The binder covers a patch of strands and loops on a cytoplasmic protein from Citricoccus, a surface where acidic side chains mix with arginines, histidines and a few hydrophobic residues.

Target sequence: MSQDPTETDGDLYATIFENEKVRVLEYRDTPGTRTHKHHHGDSLMVTLSDFQREITVAGSTRPVPLAANQVQWLPAQDHVGHNVGTTDTHVLFVELK

The starting binder, an antibody Fv: VH: QVQLVQSGAEVKKPGASVKVSCKASGYSSNFIAVHWVRQAPGQGLEWIGKINPYHDLAHFNQKFEDRATLTVDRSTSTVYMELSSLRSEDTAVYYCAKRSETSLGYWGQGTTVTVSS VL: DIQMTQSPSSLSASVGDRVTITCRTSGNIDDALAWYQQKPGKAPKLLIYNADNLEDAVPSRFSGSGSGTDYTLTISSLQPEDFATYYCQHLFSEPRTFGGGTKVEIK

The two are predicted to dock like this:
């Protein structure tokens, strides 16, 4: 089982809110940043910047270009994120407990 | 393309404090998630800690936790490492380093700190 | 804390030799391992990240391998500029400890 993102990449992830129902993580990076493999629980992903990323799940890599101010469901998964664009990544993850 | 420029050499007495700066330049200079590493003369590399710049959340090797402080000035893209209650064994070159991929791909030139009576 | 055991602590080799350096960890680090080269008076230089990924502009004679708790840096044909000290580092958890280093000296 992969480790929590605040353990693997705590220089990029921070917990900004937590109660018995949710944990909210804030994630920021710059072009070229690649995370270690880490685990997300079921969450809503809220984008706060335009970015282009590649996400690797179980060895398969796919492009994820997103605009700011989008909300997407992220099912629980282990993945590696890689900023392959020219802008910073800024995202909130609202994890459901 | 990212450059890290550190403040100059310091000579300190035991019991004093030192504050080393690390200024980032280049495309991503507004975001300075950096790690600090030191190297005593003739010794290996020792990880001191890291900082998440937007939350001022610092994480340290337990060895340094009670004496080290990391801070960020985002407006100048500068990170500071302060080490207090200096001892002669704190004599070392102190490096800042920024993540490139998963690992530390950009390094400052190093700051020599000498602690002597 | 994850302990990093790097071996050998030093070795002597000739230009053209194949050099192998190992890094053993006290627990599984899931390939979260980097290799660095350091020359006297200089900052470390990243060679390998994620155990086996070559950093940009690093010569292809350098390679990384291994998994779990056992990792290896290989220099397939040692060049004069490769005489340096090499360090492994894990980035799996905190503290992000380094191995003790391997000094590669000219024979």
């Amino acid at each position: 089982m992969s480790q929590d993102p605040t353990e693997t990449d705590g220089d990029l992830y921070a917990t900004i809110f937590e109660n018995e129902k949710v944990r909210v993580l804030e994630y920021r990076d710059t072009p070229g940043t690649r995370t270690h493999k880490h685990h997300h629980g079921d969450s809503l992903m809220v984008t706060l910047s335009d970015f282009q990323r590649e996400i690797t799940v179980a060895g398969s890599t796919r492009p994820v270009p997103l605009a700011a101010n989008q909300v997407q469901w992220l099912p629980a998964q282990d993945h590696v994120g890689h900023n392959v664009g020219t802008t910073d990544t800024h995202v909130l993850f609202v994890e459901l407990k | 393309q990212v450059q890290l420029v550190q403040s100059g050499a310091e000579v300190k007495k035991p019991g004093a404090s030192v504050k080393v700066s690390c200024k980032a330049s280049g495309y991503s200079s507004n975001f300075i998630a950096v790690h600090w590493v030191r190297q005593a003369p003739g010794q290996g590399l020792e990880w001191i800690g890291k900082i998440n710049p937007y939350h001022d959340l610092a994480h340290f090797n337990q060895k340094f936790e009670d004496r080290a402080t990391l801070t960020v000035d985002r407006s100048t893209s500068t990170v500071y490492m302060e080490l207090s209650s200096l001892r002669s064994e704190d004599t070392a070159v102190y490096y800042c380093a920024k993540r490139s991929e998963t690992s530390l791909g950009y390094w400052g030139q190093g700051t020599t700190v000498t602690v002597s009576s | 804390d994850i302990q990093m055991t790097q071996s050998p602590s030093s070795l002597s080799a000739s230009v053209g030799d194949r050099v192998t350096i190992t890094c053993r960890t006290s627990g599984n680090i899931d390939d979260a391992l980097a290799w660095y080269q350091q020359k006297p008076g200089k900052a470390p230089k990243l060679l390998i990240y994620n155990a086996d990924n070559l950093e940009d502009a690093v010569p292809s004679r350098f390679s990384g391998s291994g998994s779990g708790t056992d990792y290896t840096l290989t220099i397939s044909s040692l060049q004069p500029e490769d005489f340096a000290t090499y360090y492994c580092q894990h980035l799996f958890s905190e503290p992000r400890t380094f191995g003790g280093g391997t000094k590669v000296e000219i024979k």

All structures and binding outcomes here are computed rather than measured. Binder residues are marked HC (heavy chain) or LC (light chain) and numbered sequentially along each chain; unmarked residues are the target's. Each design is built on the parent sequence, meaning the best one so far.

What happens to binding in the LC F92Y/E94R design? It likely goes down. LC Tyr92 adds hydrogen bonds to Gln3, and LC Arg94 forms a salt bridge with Glu7 where the glutamate had no lasting partner. HC Lys98 loses its hydrogen bond to Thr30, but the contacts do not clearly explain the decline.

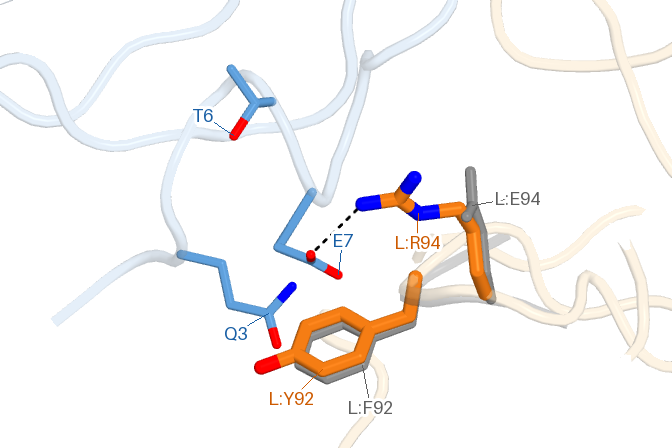
LC F92Y/E94R near Gln3 and Glu7, with old side chains gray, new ones orange and target residues blue. These views use one predicted model apiece and draw its polar contacts as dashes; only those that persist from model to model count as bonds in the text.

If HC F31I and LC Y49D/L91H were made, would binding suffer? No, it is predicted to improve, and this becomes the parent sequence. LC Leu91 only rested against His36, whereas LC His91 also hydrogen-bonds to it. That polar pairing may outweigh the loss of HC Phe31's packing against Leu12, Arg28 and Asp29, along with hydrogen bonds elsewhere. Neither HC Ile31 nor LC Asp49 makes steady contact, and no edit can be credited alone.

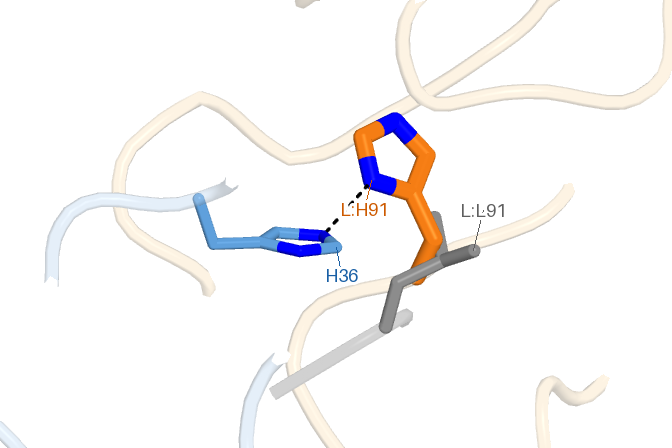
LC L91H beside His36.

What do HC T102N and LC N50D mean for target engagement? Probably much weaker engagement. Both positions previously just grazed the target; now HC Asn102 lies against Arg34 and LC Asp50 forms a salt bridge with it. However, HC Asn30, HC Lys50 and HC Asn52 lose contacts with Asp88, Gly10 and Tyr13, respectively, suggesting that the wider fit is disturbed.

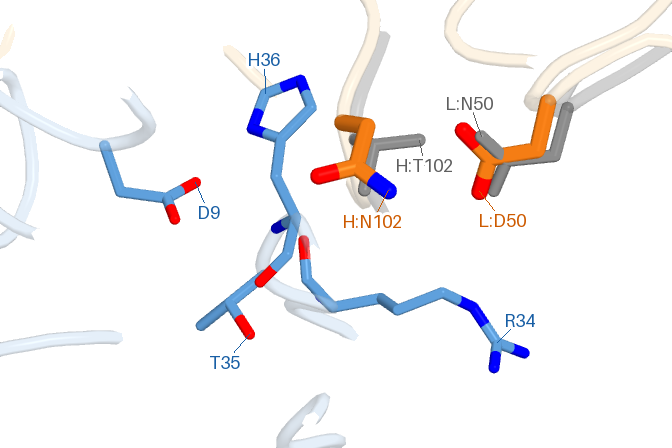
HC T102N and LC N50D near Arg34, Thr35 and His36.

Is HC R99K predicted to improve on the parent sequence? No, it is a large step backward. In CDR-H3, HC Arg99 pairs with both Asp9 and Asp11, presses on Leu12 and hydrogen-bonds to the Arg34 backbone. Lysine keeps only the Asp11 salt bridge, and HC His35 also lets go of Asp11. Charge alone apparently cannot replace arginine's broad guanidinium group.

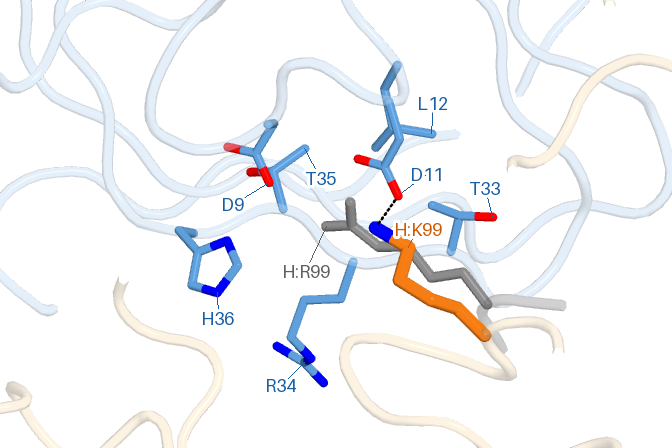
HC R99K among Asp9, Asp11, Leu12 and Arg34.

Which is expected to bind more tightly, the HC V34I design or the parent sequence? The HC V34I design, which is carried forward. Neither side chain at this CDR-H1 position holds the target directly, yet HC Lys50 gains a salt bridge with Asp11 and HC Lys98 regains Thr30. The extra bulk may adjust packing within the antibody.

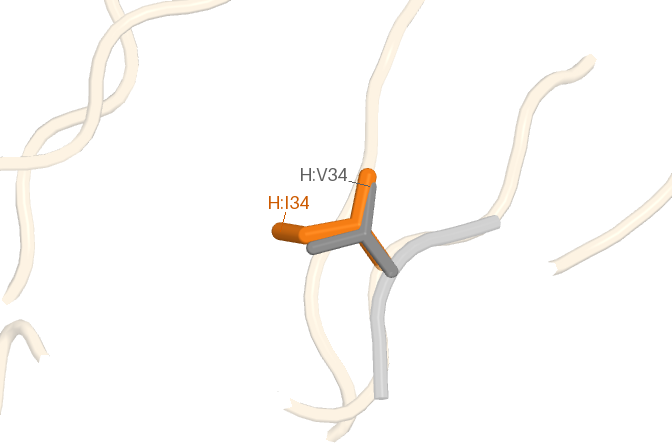
HC V34I, with no target residue close enough to show.

How does binding respond to HC N52Y? It likely falls sharply. In CDR-H2, HC Asn52 touches Asp11 and hydrogen-bonds to the Tyr13 backbone. Tyrosine spreads onto Leu12 and Ala14 but gives up that bond, while HC Lys50 loses its salt bridge. The ring may be too large for a site suited to a short amide.

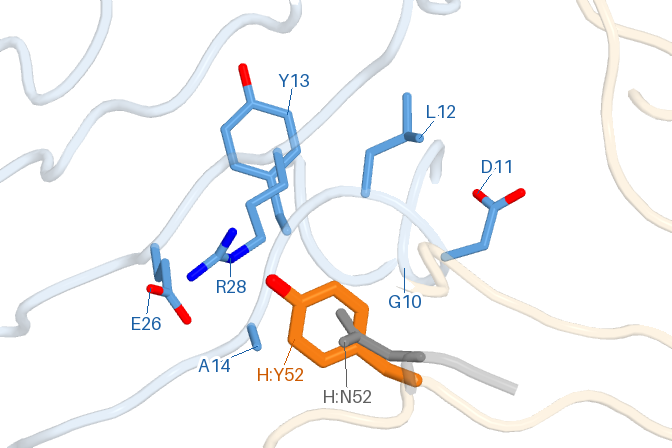
HC N52Y near Asp11, Leu12, Tyr13 and Ala14.

Would binding suffer with HC A33Y/H55L? Yes, it is predicted to suffer badly. HC Ala33 sits against Asp11, while HC His55 covers Ala14 and Ile16 and hydrogen-bonds to Glu26. The edited antibody cannot be placed reliably on the target, so crowding at Asp11 and loss of the Glu26 bond are only possible causes.

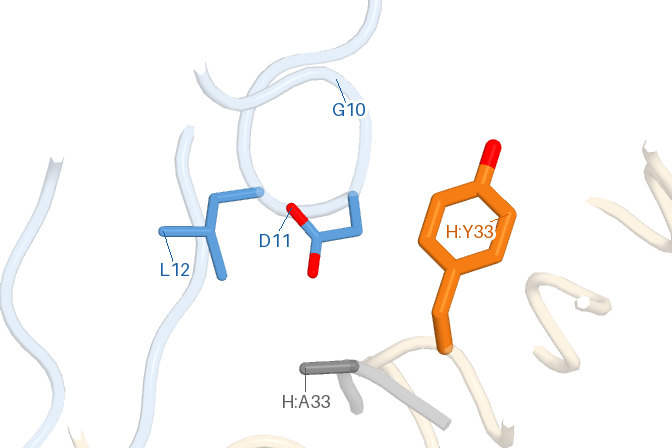
HC A33Y beside Gly10, Asp11 and Leu12.

What is the consequence of HC H55M/S100A/T102N for engagement? It probably weakens. HC Met55 still covers Ala14 and Ile16 but cannot donate a hydrogen bond to Glu26. HC Asn102 keeps threonine's bond to the Arg34 backbone without its His36 packing, and HC Ala100, like the serine, only brushes the target. Either lost contact could matter.

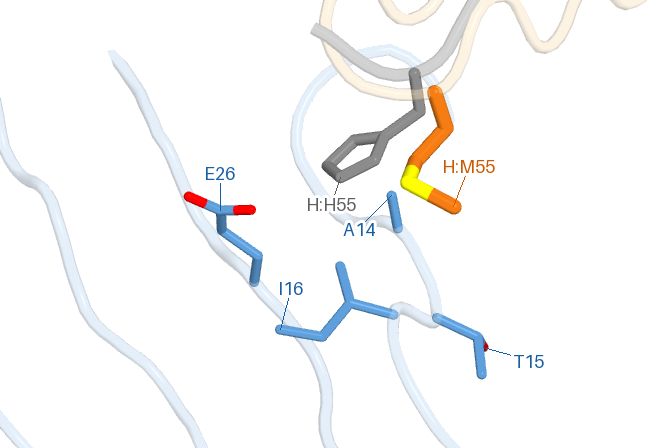
HC H55M near Ala14, Ile16 and Glu26.

Is the design with HC H55Y and LC H91D a predicted advance on the parent sequence? No, it is a step backward. HC Tyr55 preserves histidine's contacts, but LC Asp91 touches His36 without the former hydrogen bonds. That loss is a plausible cause, although several contacts elsewhere also come and go.

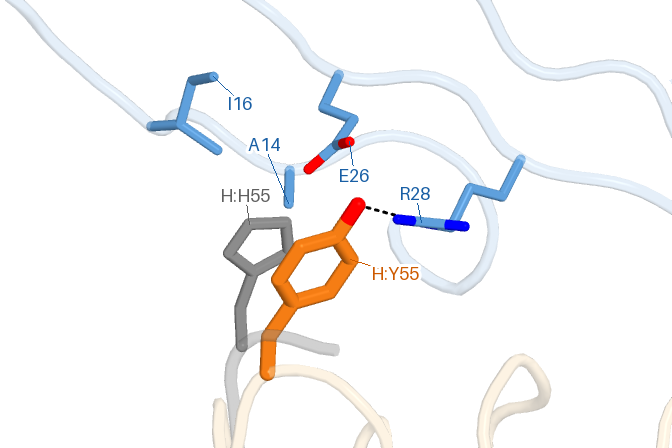
HC H55Y near Ala14, Ile16, Glu26 and Arg28.

Which should bind more tightly, the parent sequence or the design with HC K98Y and LC F92T? The prediction favors the parent sequence. HC Tyr98 keeps the hydrogen bond to Thr30 but lacks lysine's charge, and the small LC Thr92 only skims Gln3, where phenylalanine packed. HC Thr102 also loses its Arg34 backbone bond and His36 contact. Either edit could be responsible.

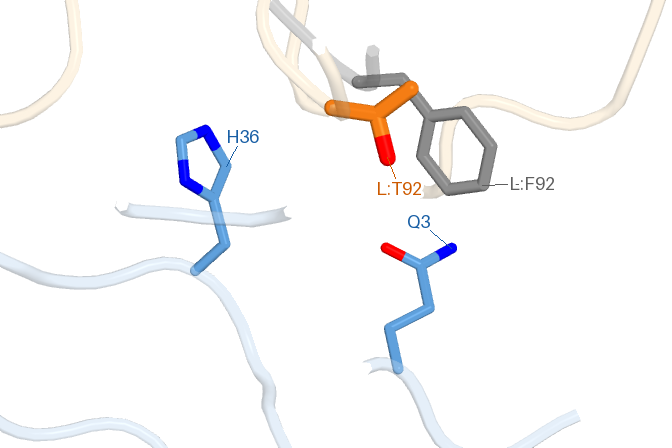
LC F92T near Gln3 and His36.

What happens to binding with HC A33H/R99N/E101Q? It likely drops steeply. The edits remove the charges that pair HC Arg99 with Asp9 and Asp11 and HC Glu101 with Arg34, and replace the small alanine beside Asp11 with a ring. Any of these could hurt, but no dependable model of the complex emerges to show new contacts.

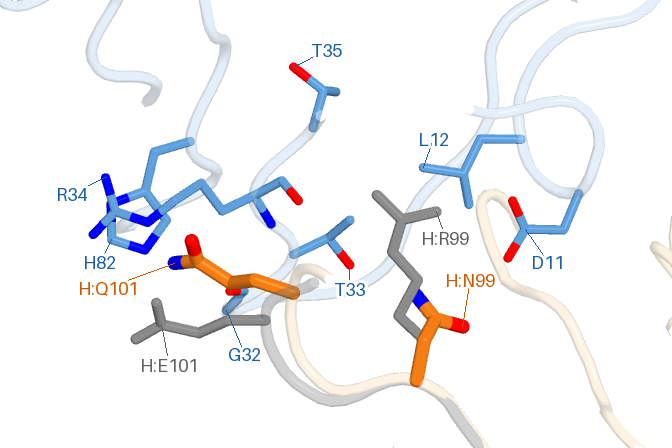
HC R99N/E101Q laid onto the parent sequence's pose, near Asp11, Leu12 and Arg34.

If HC N30D/H55F/E101K were made, would binding suffer? Yes, a large loss is expected. HC Asp30 drops the hydrogen bond to Asp88, HC Phe55 touches Glu26 without bonding to it, and HC Lys101 keeps the backbone pairing with Arg34 but not the salt bridge. Like charges near Asp88 and Arg34 may add repulsion.

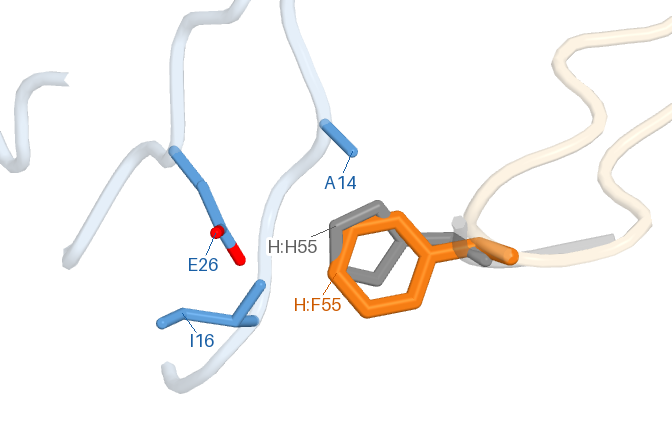
HC H55F near Ala14, Ile16 and Glu26.

How would HC I32N affect engagement? It would probably be weaker. HC Ile32 lies against Arg28 and Asp29, and asparagine trades that packing for a hydrogen bond to the Arg28 backbone. Contacts with Thr30 and Gln3 also lapse elsewhere. Nonpolar bulk seems to suit this strand better than an amide, which is costly to strip of water.

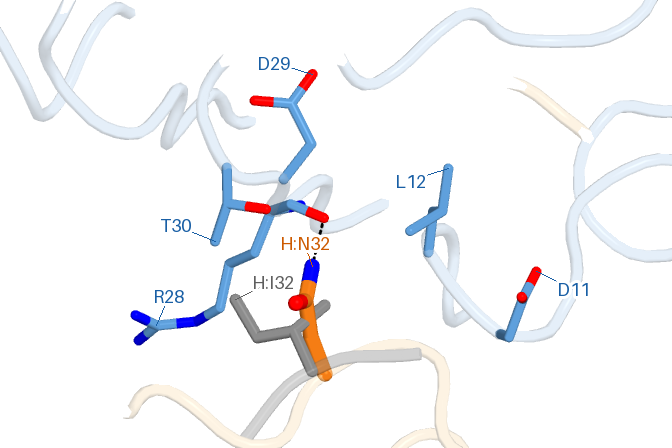
HC I32N beside Arg28, Asp29 and Thr30.

Are HC K50R and LC F92Y predicted to improve on the parent sequence? Yes, and both are carried forward. HC Arg50 stays against Gly10 and Asp11, exchanging lysine's salt bridge for a hydrogen bond to the Gly10 backbone. LC Tyr92 touches Gln3 more lightly than phenylalanine did. The new bond may help, but neither edit is tested alone, and LC F92Y also appeared in an earlier, less favored design.

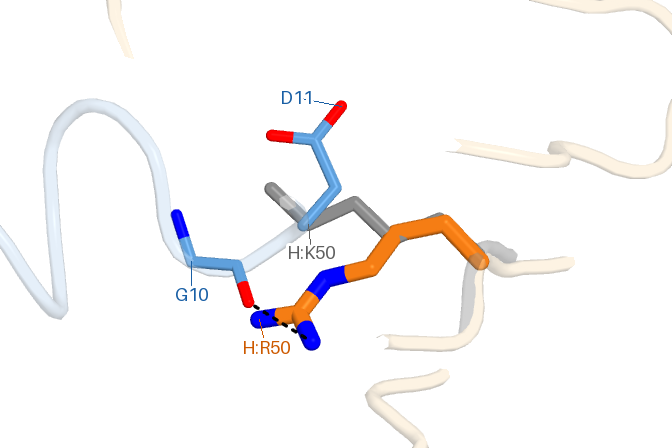
HC K50R beside Gly10 and Asp11.

Between HC E101Y and the parent sequence, which is modelled as the tighter binder? The parent sequence. HC Tyr101 retains the backbone pairing with Arg34, hydrogen-bonds to that residue and leans on both it and His82. The salt bridge is gone, however, suggesting that charge matters more here than added surface.

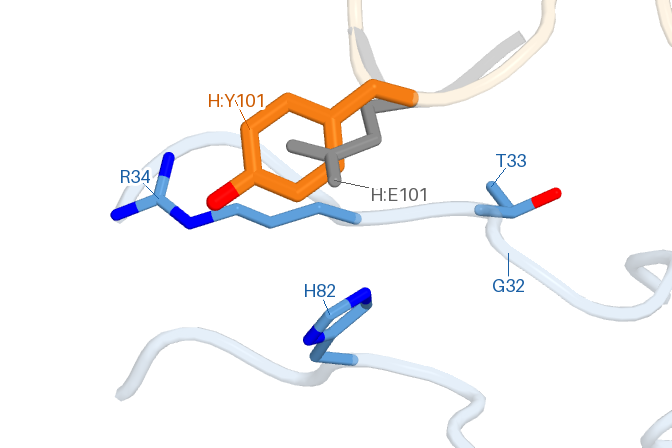
HC E101Y near Arg34 and His82.

What happens to binding with HC H35Y and LC N50A? It likely goes down. HC Tyr35 hydrogen-bonds to Asp11 as histidine did and adds packing, while LC Ala50 loses only a glancing touch on Arg34. These contacts leave the decline unexplained.

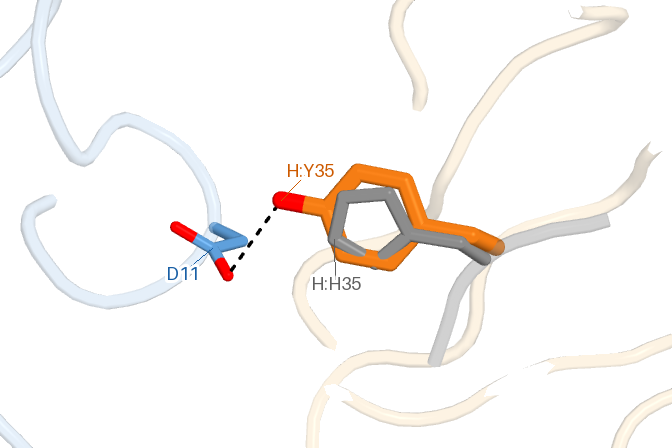
HC H35Y beside Asp11.

The best design overall carries HC F31I/V34I/K50R and LC Y49D/L91H/F92Y. It is predicted to bind far better than the start, with a confidently modelled interface.

Its sequence: VH: QVQLVQSGAEVKKPGASVKVSCKASGYSSNIIAIHWVRQAPGQGLEWIGRINPYHDLAHFNQKFEDRATLTVDRSTSTVYMELSSLRSEDTAVYYCAKRSETSLGYWGQGTTVTVSS VL: DIQMTQSPSSLSASVGDRVTITCRTSGNIDDALAWYQQKPGKAPKLLIDNADNLEDAVPSRFSGSGSGTDYTLTISSLQPEDFATYYCQHHYSEPRTFGGGTKVEIK

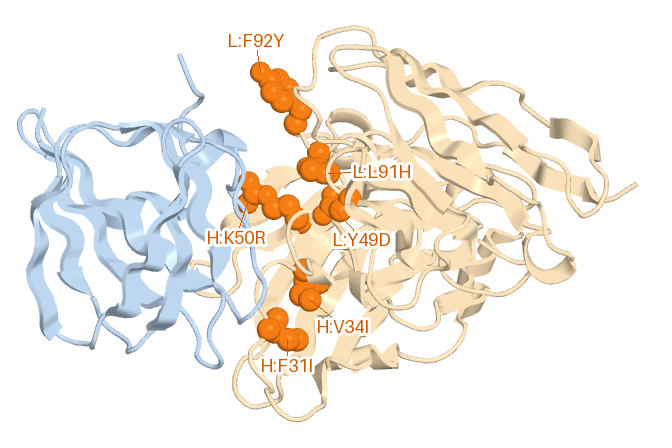
The final complex, with the target pale blue, the binder pale orange and side chains that differ from the start as orange spheres.

The predictions favor a binder that surrounds the acidic loop at Asp9 and Asp11. HC Arg99 reaches both carboxylates, and the compact HC Asn52 bonds to the nearby backbone; these have the strongest single-edit support. Small HC Ala33, polar HC His35 and basic HC Arg50 complete the cluster.

Around it, the predictions favor an acidic HC Glu101 for Arg34 and a nonpolar HC Ile32 against Arg28 and Asp29, with HC Ile34 helping indirectly. Combined edits suggest, less firmly, keeping hydrogen-bonding rings at HC His55 for Glu26 and LC His91 for His36, along with HC Thr102. They argue against adding bulky rings around Asp11, placing like charges face to face, or trading established interactions for new ones simply because the new ones are more numerous.